# Designing a minibinder against CutA

The target is the bacterial divalent-cation tolerance protein CutA.

Target sequence: MIDVVLCNCPENVSDSLARTLVEEGLVACVNVIPGVRSYYRWEGALHVDAEHTLLMKTAPARWDAVKARIEELHPYSTPEIVRLGADQVNESYLKWVLEMTDLK

Starting binder sequence: GNNSNRPRSLRPVAELKAHIEGKFIKALKELAKDAKSKKVRKLSRESIADLERELKEAGDDQNKLAELHLKAATITGSNQVLEAQ

Predicted structure:
């Protein structure tokens, strides 16, 4: 099984977050999705922010470490970190993800 | 409202400074003192000098401090990984 982890961040930090998480072996890869507009309400007002979305692929066993490290690295007080379990993944890609995130 | 829970708010200036100094620079100082690797000790000392200079230059600029926070956390992690090898 693979976990897909989603996290939004300011546009100017997405490259550094992605590089760090991959280089530390916490995720196998990160897709950086630009051009994201985030709509939300806060204290009765509508807000719209420009962000990047990080789409990460990792082993389920890495979730606690990925969450903790993103919380440490992320510039927001309350970062968005969402895990989705993949029901199916092709075998060669699954093997590669597990190898790149091998727990020791 | 209470900004500590607002989505997409940058961490407060005080929190950013506390993390940079009291968490990341502190960890690098421990590596500079105690790492078995001479290379890691030297890199950690150099990292501390750079981060302290940048922290002074950033002042209370929240955007600059947020970028420095990420840099400090990244450098600390890199030096810890290098020491573990």

All structures and binding outcomes here are computed predictions, and none has been measured.

## 1. R8H

Q: In which direction does the binder edit R8H shift affinity for the target?

A: Neither; predicted affinity is about the same, so the starting design remains the parent sequence. In the binder's N-terminal loop, Arg8 forms salt bridges with the target's Glu51 and Glu80. His8 instead hydrogen-bonds to target Asp49 and Glu51 while still resting against Tyr40 and Tyr76, apparently an even trade.

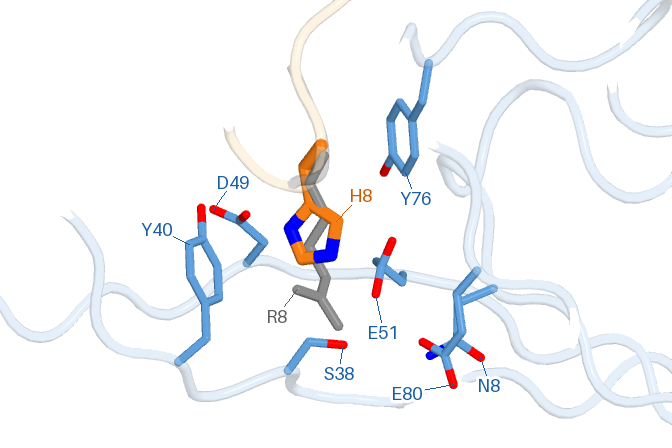
R8H, with the old side chain in gray, the new one in orange and target residues, including Tyr40, Glu51 and Glu80, in blue. Throughout, dashed lines are the polar contacts of just the one model drawn; only those that persist from model to model count as bonds in the text.

## 2. R11M

Q: What does R11M do to target engagement?

A: Engagement is predicted to be much stronger, and this mutant becomes the parent sequence. Loop residue Arg11 hydrogen-bonds to the backbone of target Glu71 and His74. Met11 gives up those bonds, keeps the backbone pairing and packing with target Pro75, and also lies against Ser77. A flexible, nonpolar side chain may suit the surface around this proline better than a charged one.

Elsewhere, binder Ala66 meets target Pro75, and binder Arg6 and His69 gain hydrogen bonds to target Tyr40 and the Leu73 backbone, respectively. Binder Lys23 loses its salt bridge to target Glu72.

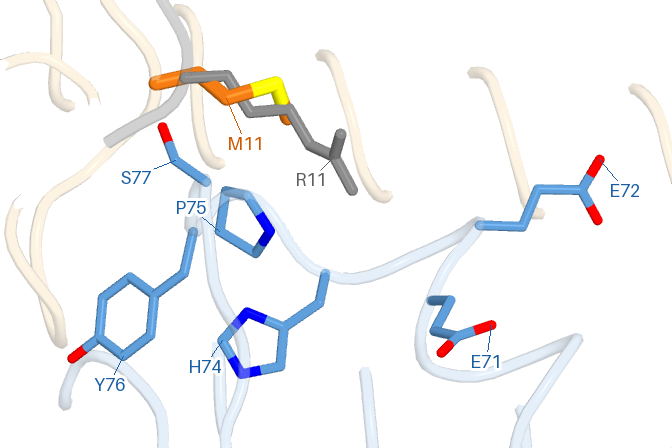
R11M beside target Glu71, His74, Pro75 and Ser77.

## 3. S9F

Q: Where does S9F belong: stronger binder, weaker binder or no change?

A: No change is predicted, and Ser9 stays. Both residues pair with target Ser77 through the backbone. The Phe9 ring adds packing against target Tyr40 and Tyr76, but binder Arg6 loses contacts with target Tyr40, Trp42 and His47, which may cancel the gain.

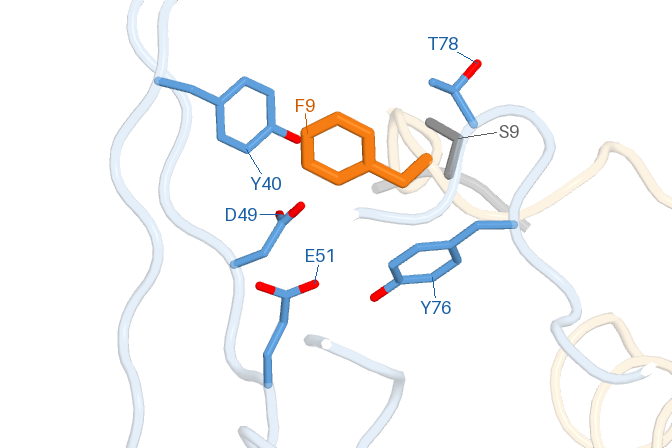
S9F near target Tyr40 and Tyr76.

## 4. T74L

Q: Relative to the parent sequence, would T74L raise or lower binding?

A: Lower it sharply, by prediction, so Thr74 stays. From the binder's third helix, Thr74 both touches and hydrogen-bonds to target Thr20. Leucine is larger and has no hydroxyl, so crowding or the missing bond could be responsible. The mutant cannot be placed reliably on the target, which leaves either explanation tentative.

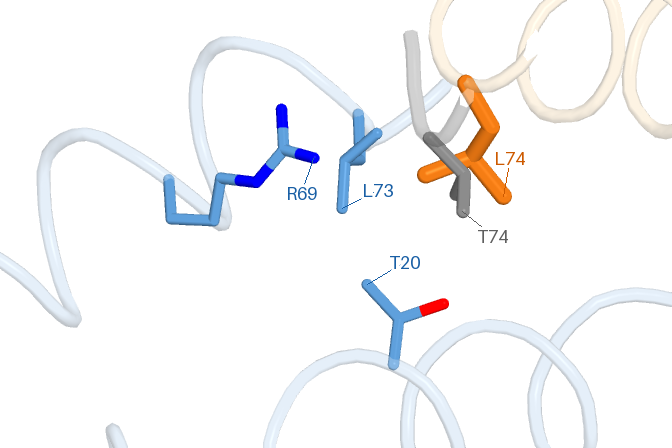
T74L with target Thr20, Arg69 and Leu73.

## 5. N5Q

Q: Which way does N5Q move affinity?

A: Neither way in the prediction, and the edit is dropped. Loop residue Asn5 only grazes target Trp42 and Thr78, and Gln5 only grazes Trp42. Lengthening an amide at the fringe of the interface seems to offer little.

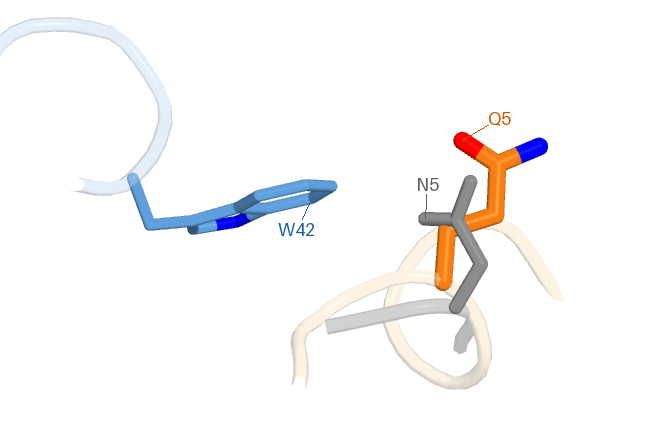
N5Q near target Trp42.

## 6. P7L

Q: What is the consequence of P7L for engagement?

A: Little or none is expected, so Pro7 stays. This loop proline lies against target Tyr40 and Trp42, with a backbone hydrogen bond to Tyr40. Leu7 leans on target Thr78 instead, while binder Met11 gains contact with target Tyr76. The loop appears able to exchange one set of contacts for another.

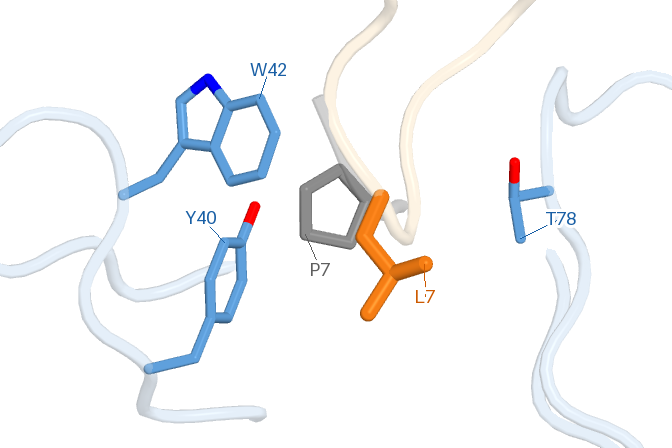
P7L among target Tyr40, Trp42 and Thr78.

## 7. H69F

Q: Does H69F give a stronger binder, a weaker one or no change?

A: No change in computed binding, and the parent sequence stands. In the third helix, His69 hydrogen-bonds to the backbone of target Leu73. Phenylalanine cannot, but it settles against target Leu73, His74 and Pro75. That packing may only repay the lost bond and the contacts given up by binder Phe24 and Leu70.

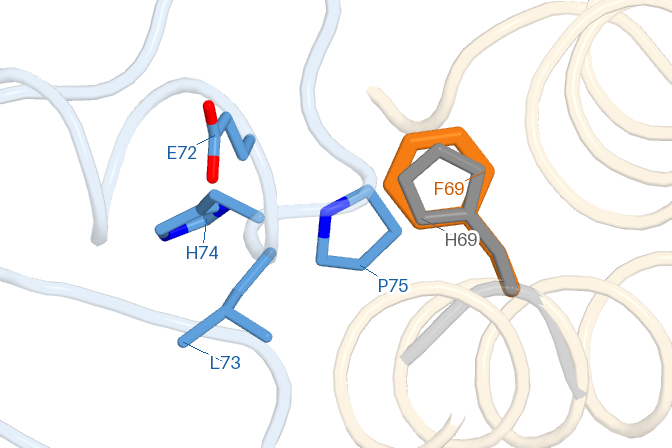
H69F beside target Leu73, His74 and Pro75.

## 8. Q80E

Q: Should we expect Q80E to raise or lower binding?

A: Neither; predicted binding holds level, and Gln80 stays. At this third-helix position, neither glutamine nor glutamate keeps a lasting contact with the target, so the new charge has no evident partner there.

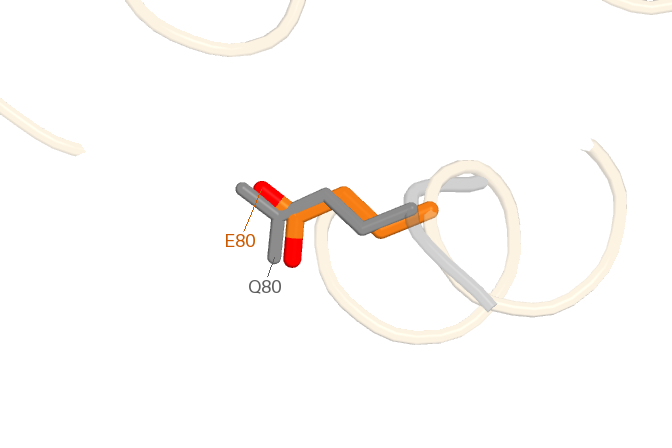
Q80E, with no target residue close enough to draw.

## 9. N5M

Q: In which direction does N5M shift affinity?

A: Modelled affinity hardly moves, and the edit is not kept. Met5 makes fuller contact with target Trp42 than Asn5 does, as methionine often can with an aromatic ring. Binder Phe24, however, loses touch with target Glu72, possibly offsetting it.

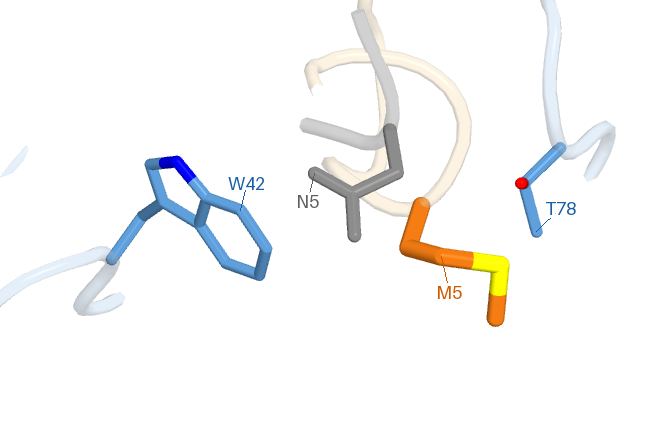
N5M near target Trp42 and Thr78.

## 10. R8H with Met11

Q: With Met11 in the parent sequence, what does R8H do to engagement?

A: Engagement is predicted to be stronger, and this mutant becomes the parent sequence. His8 gives up arginine's salt bridges to target Glu51 and Glu80 and its contact with Tyr76. It still sits against target Ser38, Tyr40 and Glu51, and hydrogen-bonds to Glu51. Binder Met11 now reaches target Tyr76, and binder Leu16 reaches target Pro75.

The same edit is neutral in mutant 1, where position 11 is arginine. Perhaps the compact histidine helps by letting methionine settle against the target's tyrosine. An edit's value can depend on its neighbors.

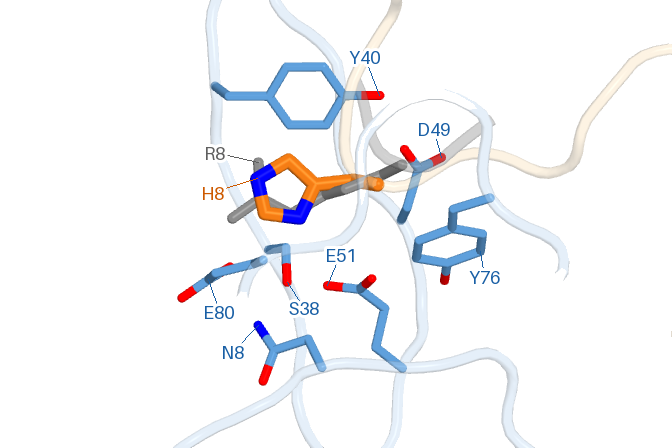
R8H among target Ser38, Tyr40, Glu51 and Tyr76.

## 11. R6Q

Q: Which bin takes R6Q: stronger, weaker or unchanged?

A: Unchanged, by prediction, so Arg6 stays. This loop arginine lies along target Tyr40, Trp42 and His47, hydrogen-bonds to Tyr40 and His47, and forms a salt bridge with Asp49. Gln6 retains the Tyr40 bond and Trp42 packing, and binder Pro7 regains contact with target Tyr40. The positive charge appears dispensable.

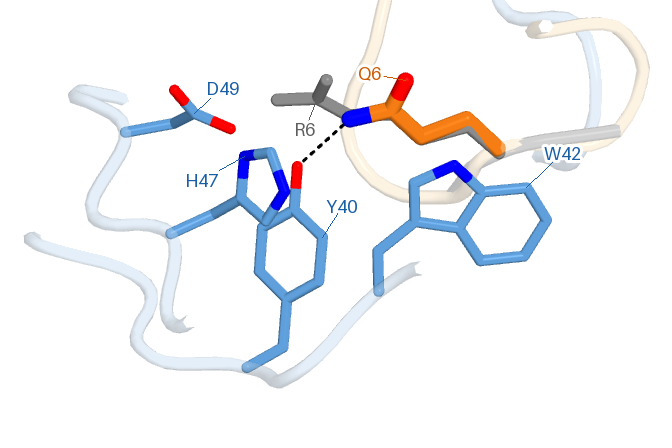
R6Q with target Tyr40, Trp42, His47 and Asp49.

## 12. L10W

Q: Would L10W raise or lower binding relative to the parent sequence?

A: Predicted binding falls steeply, and Leu10 stays. Leucine holds this part of the loop against target Pro75 and Tyr76. Trp10 leaves both and touches target Pro10 instead, suggesting that the broad indole does not fit leucine's place.

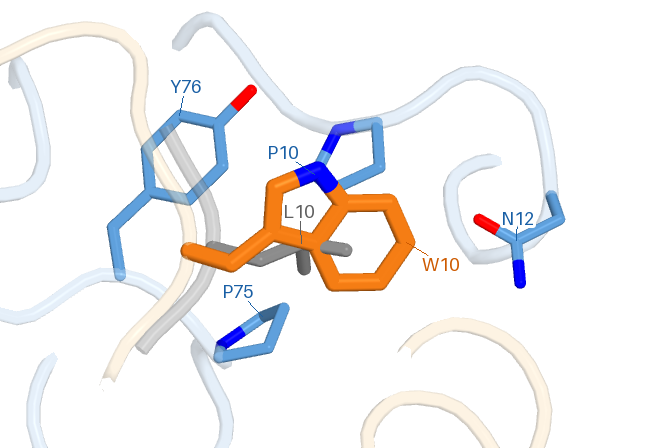
L10W with target Pro10, Pro75 and Tyr76.

## 13. N5D

Q: Which way does N5D shift affinity?

A: Neither; affinity is expected to be similar, and Asn5 stays. In the current parent sequence, Asn5 bonds through its backbone to target Thr78. Asp5 keeps that bond and adds contact with target Trp42, which, as with methionine, brings no clear benefit.

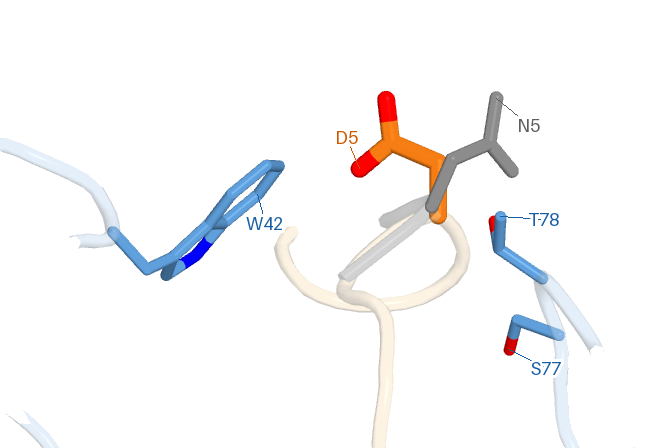
N5D beside target Trp42, Ser77 and Thr78.

## 14. L70Y

Q: What follows from L70Y for target engagement?

A: Much weaker predicted engagement, so the edit is rejected. Leu70, in the third helix, nestles against Val13, Ser16 and Leu17 of a target helix. Tyr70 keeps these, reaches target Leu73, and hydrogen-bonds to Thr20 and the Ser16 backbone.

Yet binder Asn63 and Ala73 lose their backbone bonds to target Asn12 and Arg69, and binder Leu16 leaves target Pro75. The larger ring may wedge the helix out of position, gaining local contacts at the expense of the wider fit.

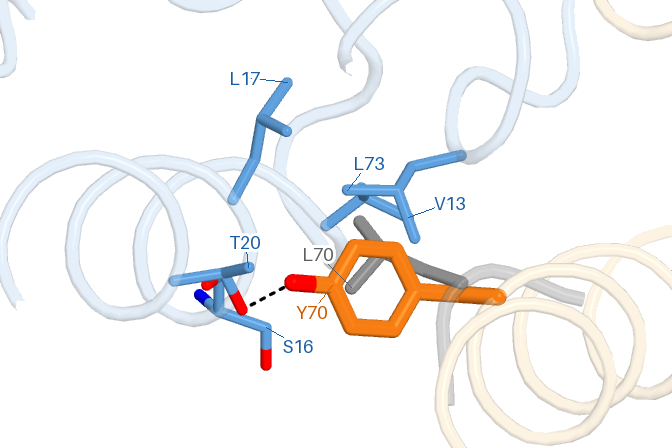
L70Y against target Val13, Ser16, Leu17 and Thr20.

## 15. R6L

Q: Does R6L make a stronger binder, a weaker one or neither?

A: A weaker one, as computed, and Arg6 stays. Leu6 still touches target Tyr40 and Trp42 but cannot make arginine's polar links to Tyr40, His47 and Asp49. Binder Pro7 also loses target Trp42. Since glutamine is tolerated, hydrogen bonding, perhaps to Tyr40 in particular, seems to matter more than charge.

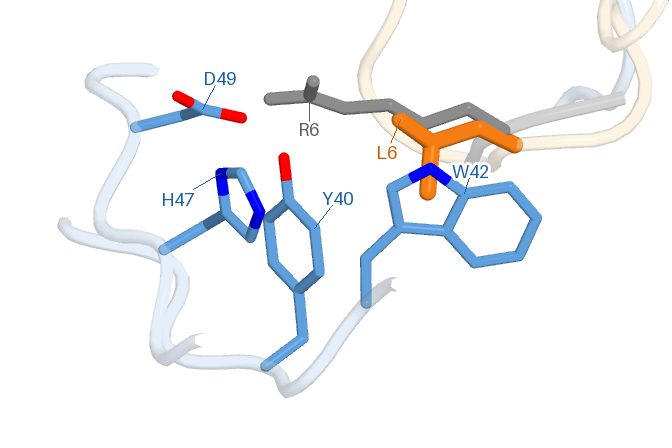
R6L with target Tyr40, Trp42, His47 and Asp49.

## 16. M11K

Q: In which direction does M11K move affinity?

A: Downward; predicted affinity drops, and Met11 stays. Lys11 keeps the backbone pairing with target Pro75 and bonds to the backbone of Glu71, His74 and Tyr76, but loses methionine's packing on Pro75 and Tyr76. Binder Ser4 and Asn5 also lose their backbone bonds to target Ser77 and Thr78. Lysine thus echoes the original arginine, supporting the inference that nonpolar packing is worth more here than side-chain hydrogen bonds.

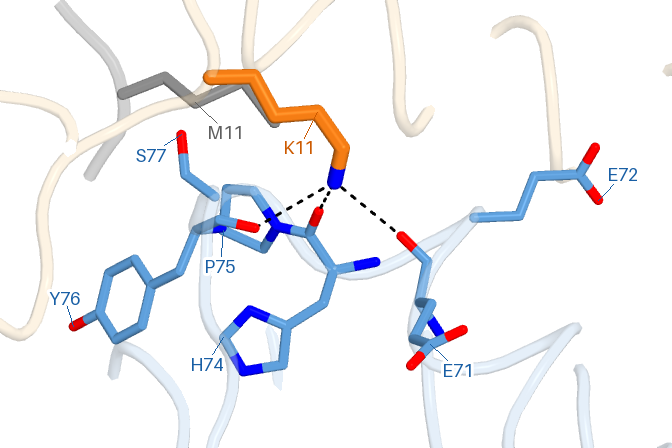
M11K beside target Glu71, His74, Pro75 and Tyr76.

## 17. N63D

Q: How does N63D affect engagement?

A: No real change is predicted, and Asn63 stays. This third-helix residue hydrogen-bonds to target Asn12 through its backbone, and aspartate does the same despite its charge.

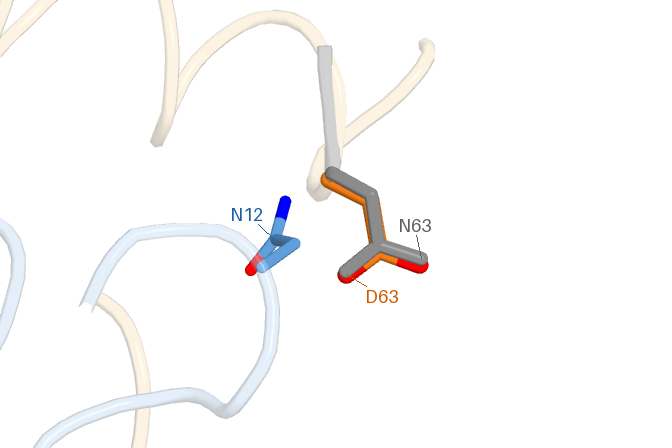
N63D beside target Asn12.

## 18. N63G

Q: How would you sort N63G: stronger, weaker or no change?

A: No change in modelled binding, so the parent sequence stands. Glycine removes the side chain altogether, yet the bond to target Asn12 survives. The backbone appears to supply what this position contributes.

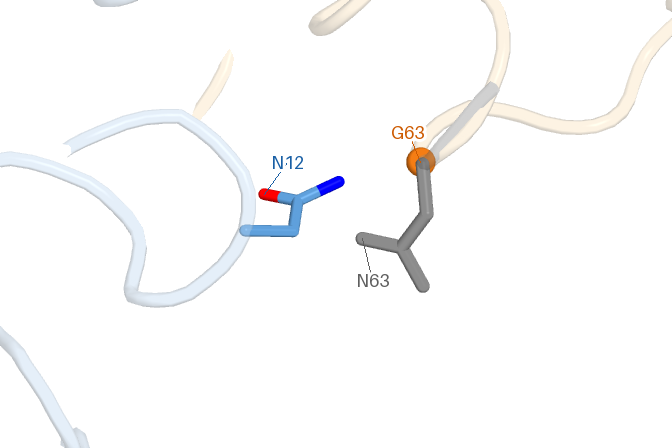
N63G beside target Asn12.

## 19. N2T

Q: Would you expect N2T to raise or lower binding?

A: Neither, according to the prediction, and Asn2 stays. Near the binder's N-terminus, asparagine and threonine alike merely brush target Trp42, so there seems little to gain or lose.

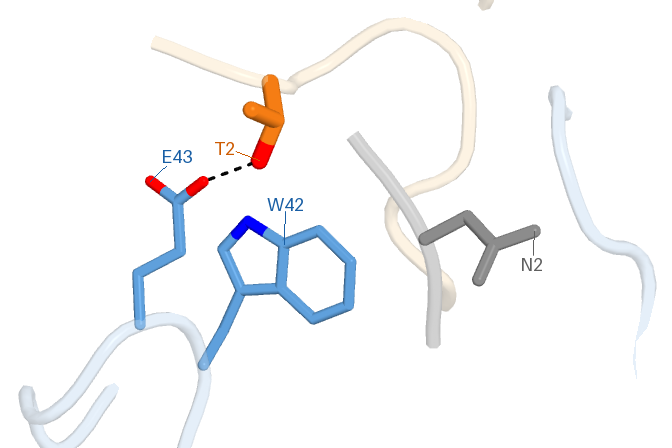
N2T near target Trp42 and Glu43, with the old binder laid onto the new pose.

## What CutA wants from a binder

The best design is mutant 10, which carries R11M and R8H and is predicted to bind far better than the start, with a confidently modelled interface.

Final sequence: GNNSNRPHSLMPVAELKAHIEGKFIKALKELAKDAKSKKVRKLSRESIADLERELKEAGDDQNKLAELHLKAATITGSNQVLEAQ

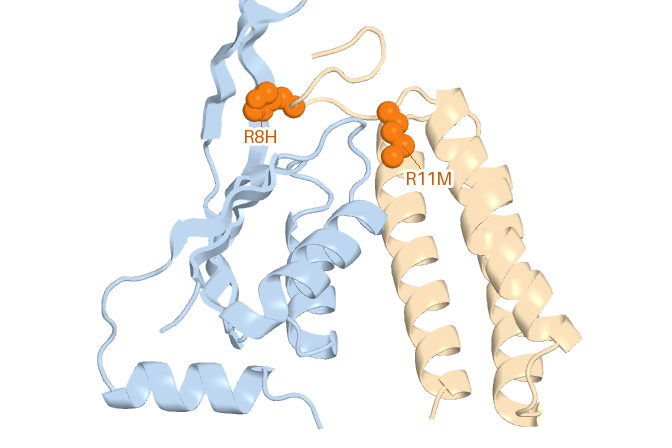
The whole final complex, with the target in pale blue, the binder in pale orange and the side chains changed by R8H and R11M as orange spheres.

The predictions favor an interface carried by the binder's N-terminal loop and third helix. In the loop, they favor nonpolar, nonaromatic side chains, Leu10 and Met11, against target Pro75 and Tyr76. With Met11 present, histidine is preferred to arginine at binder position 8, facing target Ser38, Tyr40 and Glu51. Binder position 6 does best with a long polar side chain, arginine or glutamine, that can lie on target Trp42 and hydrogen-bond to Tyr40.

In the third helix, they favor keeping Leu70 against target Val13, Ser16 and Leu17, and the small, hydroxyl-bearing Thr74 against target Thr20. Binder positions 2, 5, 7, 9, 63, 69 and 80 tolerate the edits tried without clear gain.

The predictions argue against bulky aromatics at binder positions 10 and 70, leucine at 6 or 74, and a positive charge at 11.